# A minibinder for a YchJ family protein

The target is a YchJ family protein from Catenovulum sediminis, possibly one domain of it.

Target sequence: MENCPCCSGLKFKDCCADKISRKNPAQTPLELMRARYSAYAVKDIDFLVFSQDSRTHSGNIRQEIVDFANAVKFIKLEIHNHQHDNETQGHVNFSAYYASNGQIHRLTENSQFIFKDGEWFYLSGDTDFSTLKINRNETCPCGSGKKFKRCCANK

Starting minibinder: SLKVKNKGSNYAGMLIAPAYFLVKDNPELKKRAMEIVESYEETGDSEEAIKRAKELIEIGRAQ

Co-folded model of the target and the binder:
């Protein structure tokens, strides 16, 4: 049994799996956001394309999502705020962390979601990027149990 | 910090940011990173932004 990548504390099968398979589609913006985060981790490209509103699709969205899922491994998700703003709109404010070029990057986004045809869809969100200052001898924030210098600092 | 408007490509922003942070201490390369952001926010051309960000990362790794 695997813990859900979305950092909810639940097992994947009890958290995001049914949302990704759409056996039990997400009923809130937060549930969809967590499902999309987990889908990047398990590389469910079909779900990621489907769950993004077509109005915000790039012309090459599928290949970009494939490349993204292969290039980036998120190590932590933090939810700051979420709201079902009205019957058709909601938002989730979150930070996601990933290693790149020897640094831990922090992505913070206030994601917009819409409800249509009985399901929630990701629309867009402007993103703030920063880096974390991590001592090389500190425990790596990815949860591996290794020191940063022997783990994400090499990625 | 670096702010990037999302024009439909999460991957574009996720590449631009590492490029920026890798080169930001070099004024000329920092300017190139900001030009990528500005062009992406103006045009929404994620393919161009991704290509330029990857090129800039390679330059930054070489310094």

All structures and binding effects described here were inferred by computation, not observed.

## The binder's helices and first strand

The first step, A17L+I50P, changed binder helices 1 and 3, where Ala17 rested on target Phe129 and Ile50 on target Glu64. The variant was predicted to be a far weaker binder than the starting design, which remained the template for further steps. No reliable pose emerged. Leucine may have crowded the interface, or proline disrupted its helix.

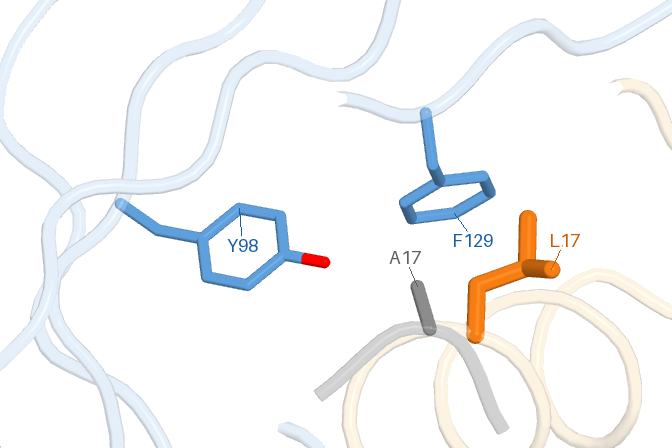
A17L beside target Tyr98 and Phe129, with the old side chain gray, the new one orange and target residues blue. Here and below, any dashes link polar atoms that lie close in one sampled model; some don't hold up in repeat predictions, and the text doesn't count them.

V4R replaced a valine in the binder's first strand that paired backbones with target Thr127 and leaned on target Phe129. This form was modelled to perform far worse than the template. Its placement was uncertain, probably because a charged side chain suited this nonpolar contact poorly.

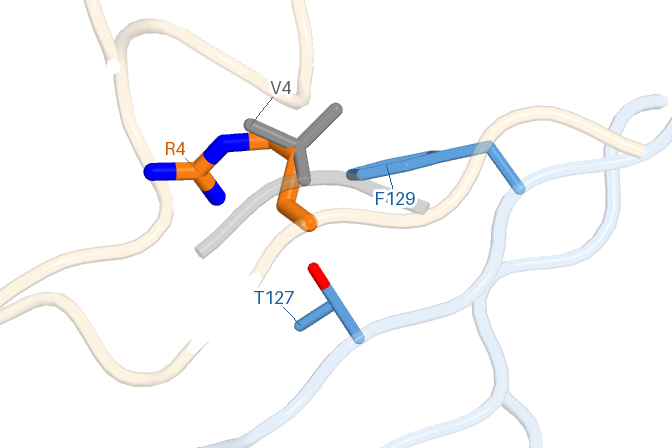
V4R with target Thr127 and Phe129.

S1Y altered the binder's N-terminal serine, which hydrogen-bonded to target Asp128. It was predicted to reduce affinity sharply. Tyrosine kept the bond and added packing on Asp128, so the contacts did not explain the loss.

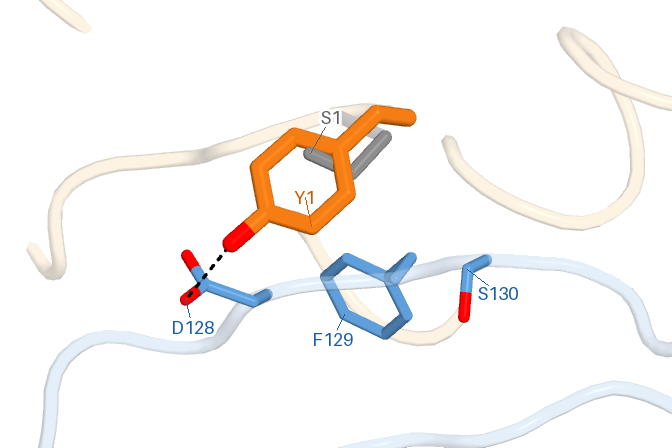
S1Y near target Asp128, Phe129 and Ser130.

N6S+A17V changed binder Asn6, hydrogen-bonded to target Gly125 and Asp126, along with Ala17 on target Phe129. The pair gave a much weaker predicted binder. Both new residues made contact, but the binder shifted, losing the salt bridge from its Lys3 to target Asp128 and the packing of its Val4 on Phe129. Either mutation could have been responsible.

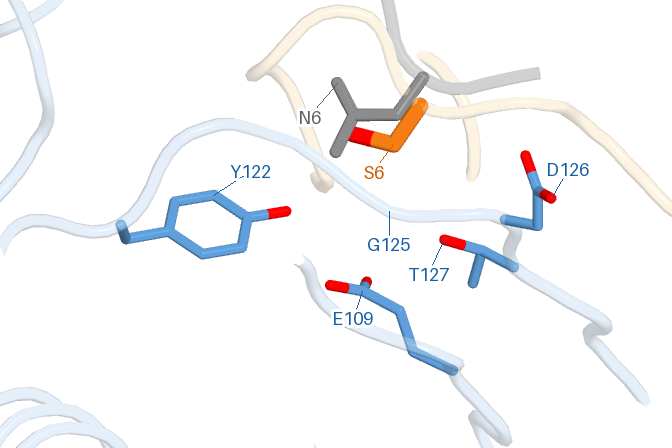
N6S among target Glu109, Tyr122, Gly125, Asp126 and Thr127.

## Helix 1 and the loop before it

Y11K removed a binder ring that lay against target Glu64. This form was expected to perform on a par with the template and was not kept. Lysine packed on target Phe68, and binder Met14 gained a hydrogen bond to target Tyr98, perhaps offsetting bonds lost to target Glu64 and Tyr122.

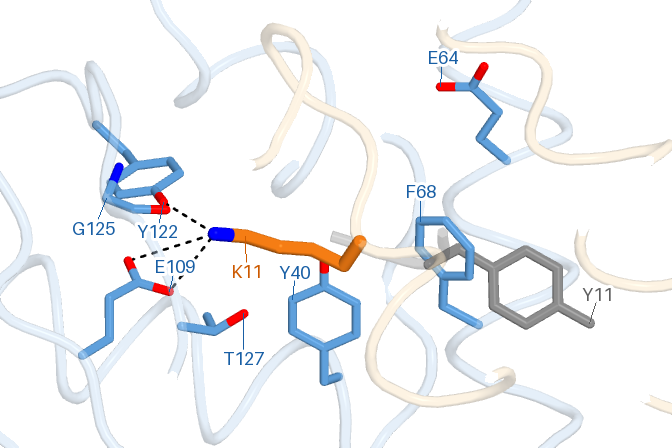
Y11K with nearby target residues, including Glu64 and Phe68.

F21E put an acid in place of a binder phenylalanine that contacted target His105, Phe129, Ser130 and Thr131. It was predicted to enhance affinity and became the template. Glutamate only grazed Thr131, but the binder moved: its Lys5 formed a salt bridge with target Asp126, and its Asn6 paired backbones with target Gly125. Removing the ring may have let the strand settle more favorably.

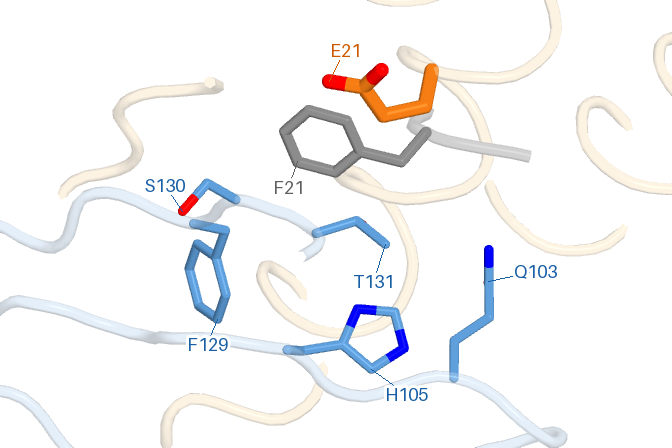
F21E near target His105, Phe129, Ser130 and Thr131.

A17G removed the binder methyl group resting on target Phe129. The variant was computed to be a far weaker binder. Glycine hardly reached the ring, the pose moved, and the new bridge to target Asp126 broke. Since leucine and valine had also fared badly, though in double mutants, alanine may have offered the best fit as well as helix stability.

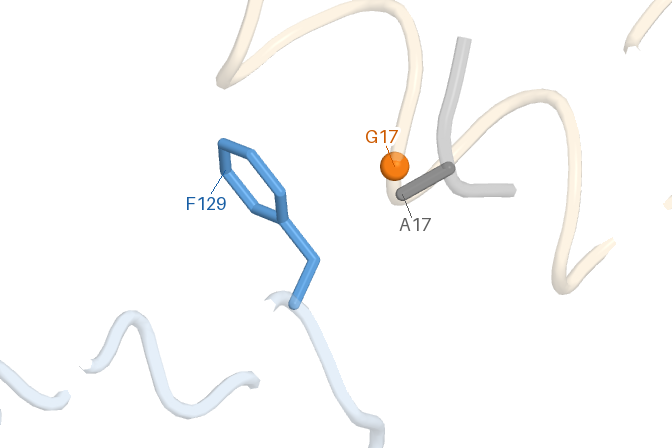
A17G opposite target Phe129.

K5R+S9D changed binder Lys5, bridged to target Asp126, and loop residue Ser9, hydrogen-bonded to target Glu64. This form was predicted to perform much worse than the template. Arginine only packed on Asp126, while aspartate left Glu64 for target Arg36 and Tyr40. Repulsion between the acids may have contributed.

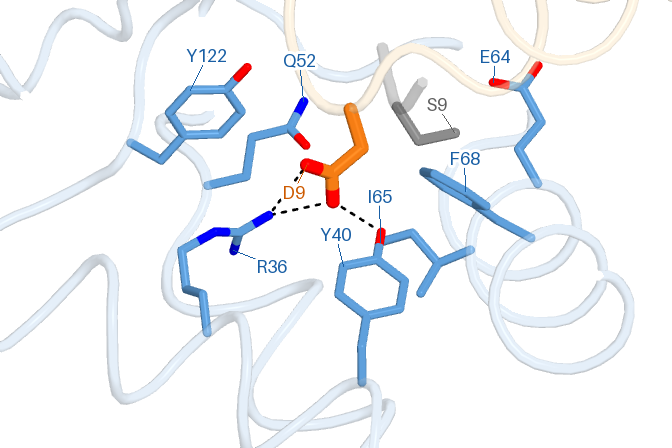
S9D with surrounding target residues, including Arg36, Tyr40 and Glu64.

## The strand along target residues 125 to 129

V4S returned to the binder valine that paired with target Thr127 and packed on Phe129. It was predicted to reduce affinity greatly. Serine kept the backbone bond but lost the packing, suggesting, as arginine had, that the site needed a nonpolar side chain.

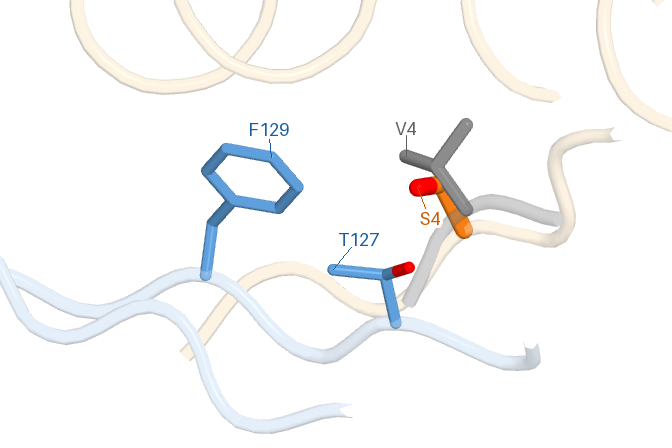
V4S beside target Thr127 and Phe129.

K3P replaced the binder lysine that packed and formed a salt bridge with target Asp128. The result was a weaker predicted binder. Proline merely brushed target Thr127 and Asp128, and the missing charge or a distorted strand could account for the decline.

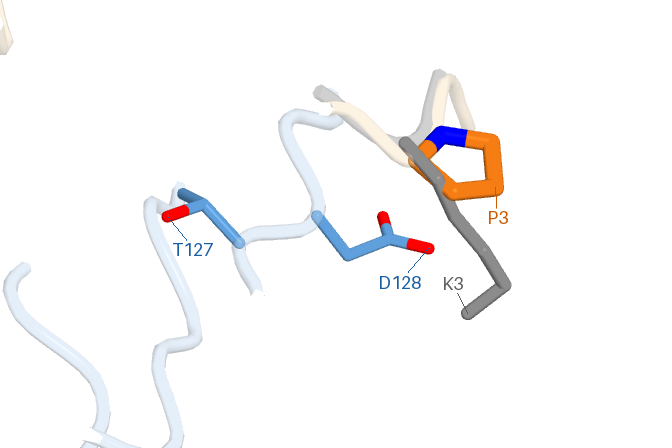
K3P with target Thr127 and Asp128.

L2F enlarged binder Leu2, whose backbone bonded to that of target Phe129. This form was modelled to perform worse than the template. The pairing survived, but the bridge to target Asp126 and the bond from binder Asn6 to target Tyr122 disappeared. The ring may have disturbed the seating of the strand.

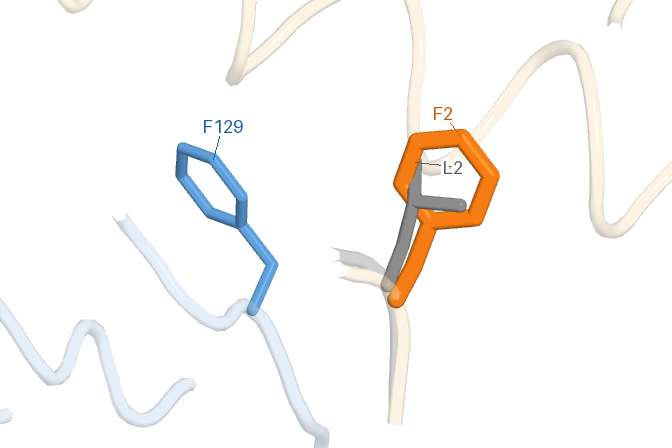
L2F next to target Phe129.

L2A+N6Q changed the same leucine together with binder Asn6, which paired with target Gly125 and hydrogen-bonded to target Glu109 and Tyr122. A large drop in affinity was predicted. Both backbone pairings held, but glutamine made neither side-chain bond. Its extra length may have misplaced the amide, although the alanine could also have mattered.

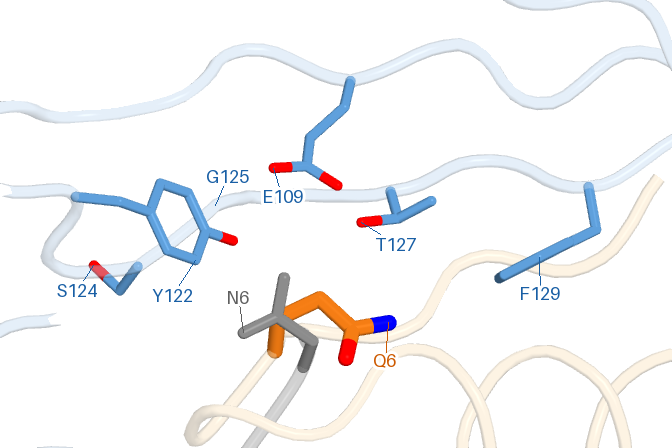
N6Q among target residues including Glu109, Tyr122 and Gly125.

## Around target Tyr98 and Asn101

V4M+M14H altered binder Val4, against target Thr127 and Phe129, and helical Met14, against target Phe68, Ala71, Val72 and Tyr98. The variant was predicted to be a stronger binder and became the template. Methionine kept the Phe129 packing and added a hydrogen bond between its backbone and Thr127. Histidine stayed on Phe68 and hydrogen-bonded to Tyr98. Either new bond may have helped, as neither mutation was tested alone.

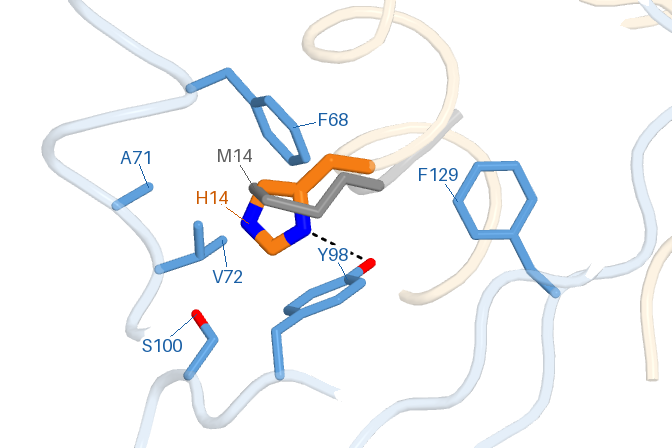
M14H with nearby target residues, including Phe68, Ala71, Val72 and Tyr98.

P18Q replaced a proline in binder helix 1 that had no lasting contact with the target. This form was expected to perform better than the template and was carried forward. Glutamine only skimmed target Asn101, so the gain may have come from a more regular helix, since proline lacks the backbone hydrogen that helices use for bonding.

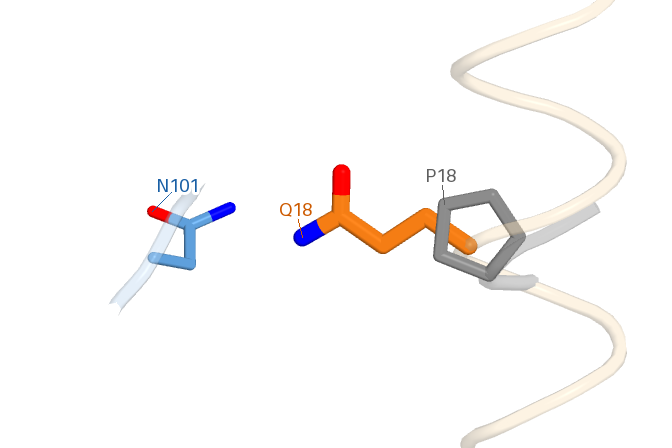
P18Q near target Asn101.

## The end of the strand and the interface margins

N6P replaced binder Asn6, which bonded to target Glu109, Tyr122 and Gly125 and also touched Thr127. It was predicted to reduce affinity. Proline lay against target residues 124 to 126 without hydrogen bonding, and the neighboring bridge to Asp126 was lost. Interrupted strand pairing was a likely cause.

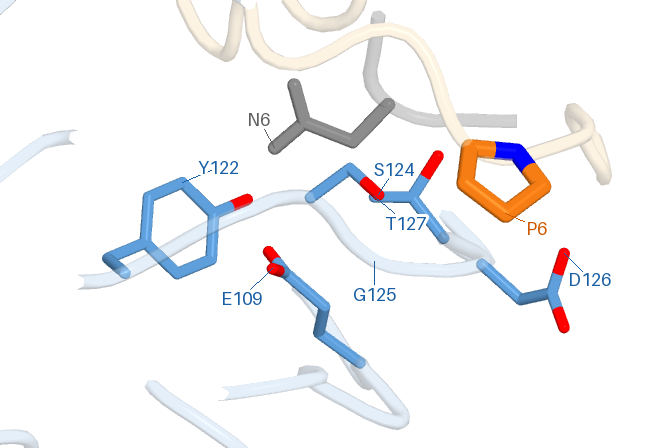
N6P with target residues including Ser124, Gly125 and Asp126.

R61Q changed an arginine in binder helix 3 that by now scarcely reached target Asn101. The variant was computed to be about as effective a binder as the template and was not adopted. Glutamine made no persistent contact, suggesting that this position contributed little.

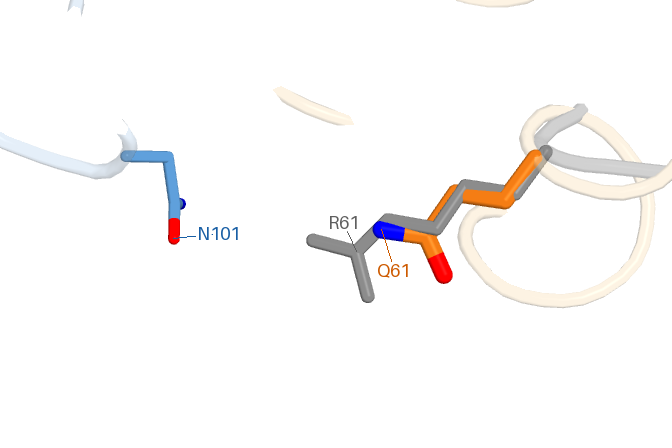
R61Q near target Asn101.

N6W+N10E changed binder Asn6, with its bonds to target Glu109, Tyr122 and Gly125, and Asn10, which bonded to target Tyr40 and packed on Phe68. Predicted performance was on a par with the template, which stayed unchanged. Tryptophan kept the Gly125 pairing and spread over target Gln52, Thr56 and residues 122 to 125. Glutamate retained the asparagine's contacts and formed a salt bridge with target Arg36. These gains may have balanced the lost hydrogen bonds.

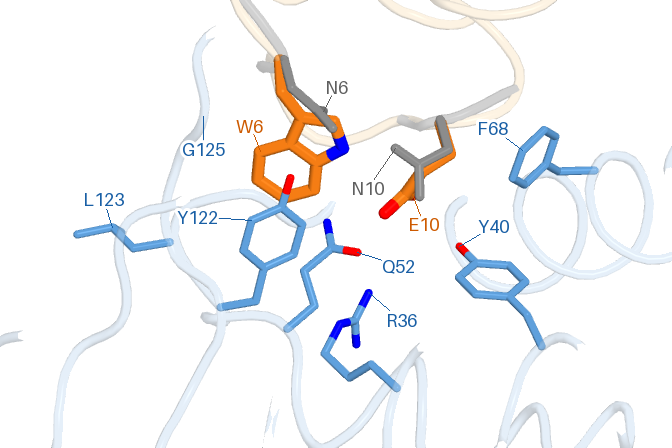
N6W+N10E among target residues including Arg36, Tyr40, Gln52 and Tyr122.

K5R, this time alone, replaced the binder lysine that touched target Gly125 and bridged to Asp126. It was predicted to preserve affinity and was not retained. Arginine kept both contacts and bonded to target Ser124, so either base seemed adequate. This pointed to S9D as the cause of the earlier loss, although the template had since changed.

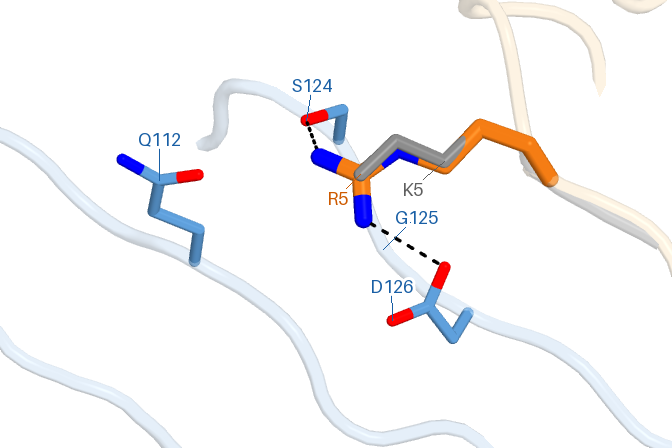
K5R beside target Ser124, Gly125 and Asp126.

K3I+N6H changed binder Lys3, bridged to target Asp128, and Asn6, bonded to target Glu109, Tyr122 and Gly125. The pair made a weaker predicted binder than the template. Isoleucine packed on Asp128 without a salt bridge, and histidine kept the Tyr122 and Gly125 bonds but lost Glu109. Either loss could have mattered.

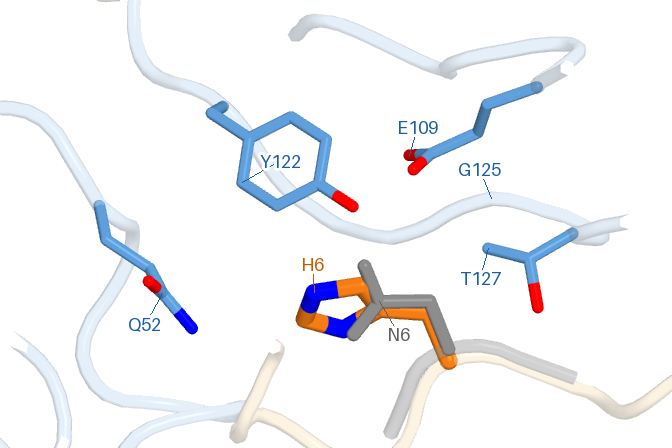
N6H with target residues including Glu109, Tyr122 and Gly125.

## The interface as a whole

The best design carried V4M+M14H+P18Q+F21E. It had a confidently modelled interface and was predicted to bind far better than the starting design.

Final sequence: SLKMKNKGSNYAGHLIAQAYELVKDNPELKKRAMEIVESYEETGDSEEAIKRAKELIEIGRAQ

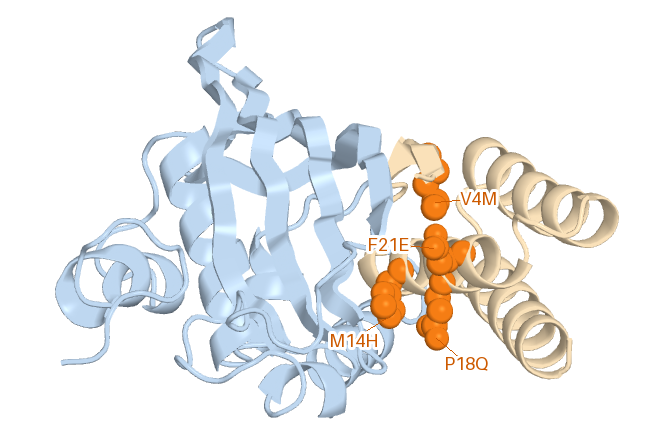
The final complex, with the target pale blue, the binder pale orange and side chains differing from the start as orange spheres.

The predictions favored a binder strand paired through positions 2, 4 and 6 with target Phe129, Thr127 and Gly125. They favored serine at binder position 1, leucine at 2, a nonpolar side chain at 4, and bases at 3 and 5 facing target Asp128 and Asp126. Asparagine at 6 suited target Glu109 and Tyr122, and only tryptophan, accompanied by N10E, matched it.

Beyond the strand, they favored binder Ser9 against target Glu64, Ala17 against target Phe129, and His14, tested only with Met4, against target Phe68 and Tyr98. Glutamine was preferred to proline at binder position 18 and glutamate to phenylalanine at 21, while 11 and 61 each tolerated a substitution. The changes to avoid were proline in the strand, arginine or serine at 4, aromatic rings at 1 or 2, glycine at 17 and, less certainly, larger residues at 17 or an acid at 9.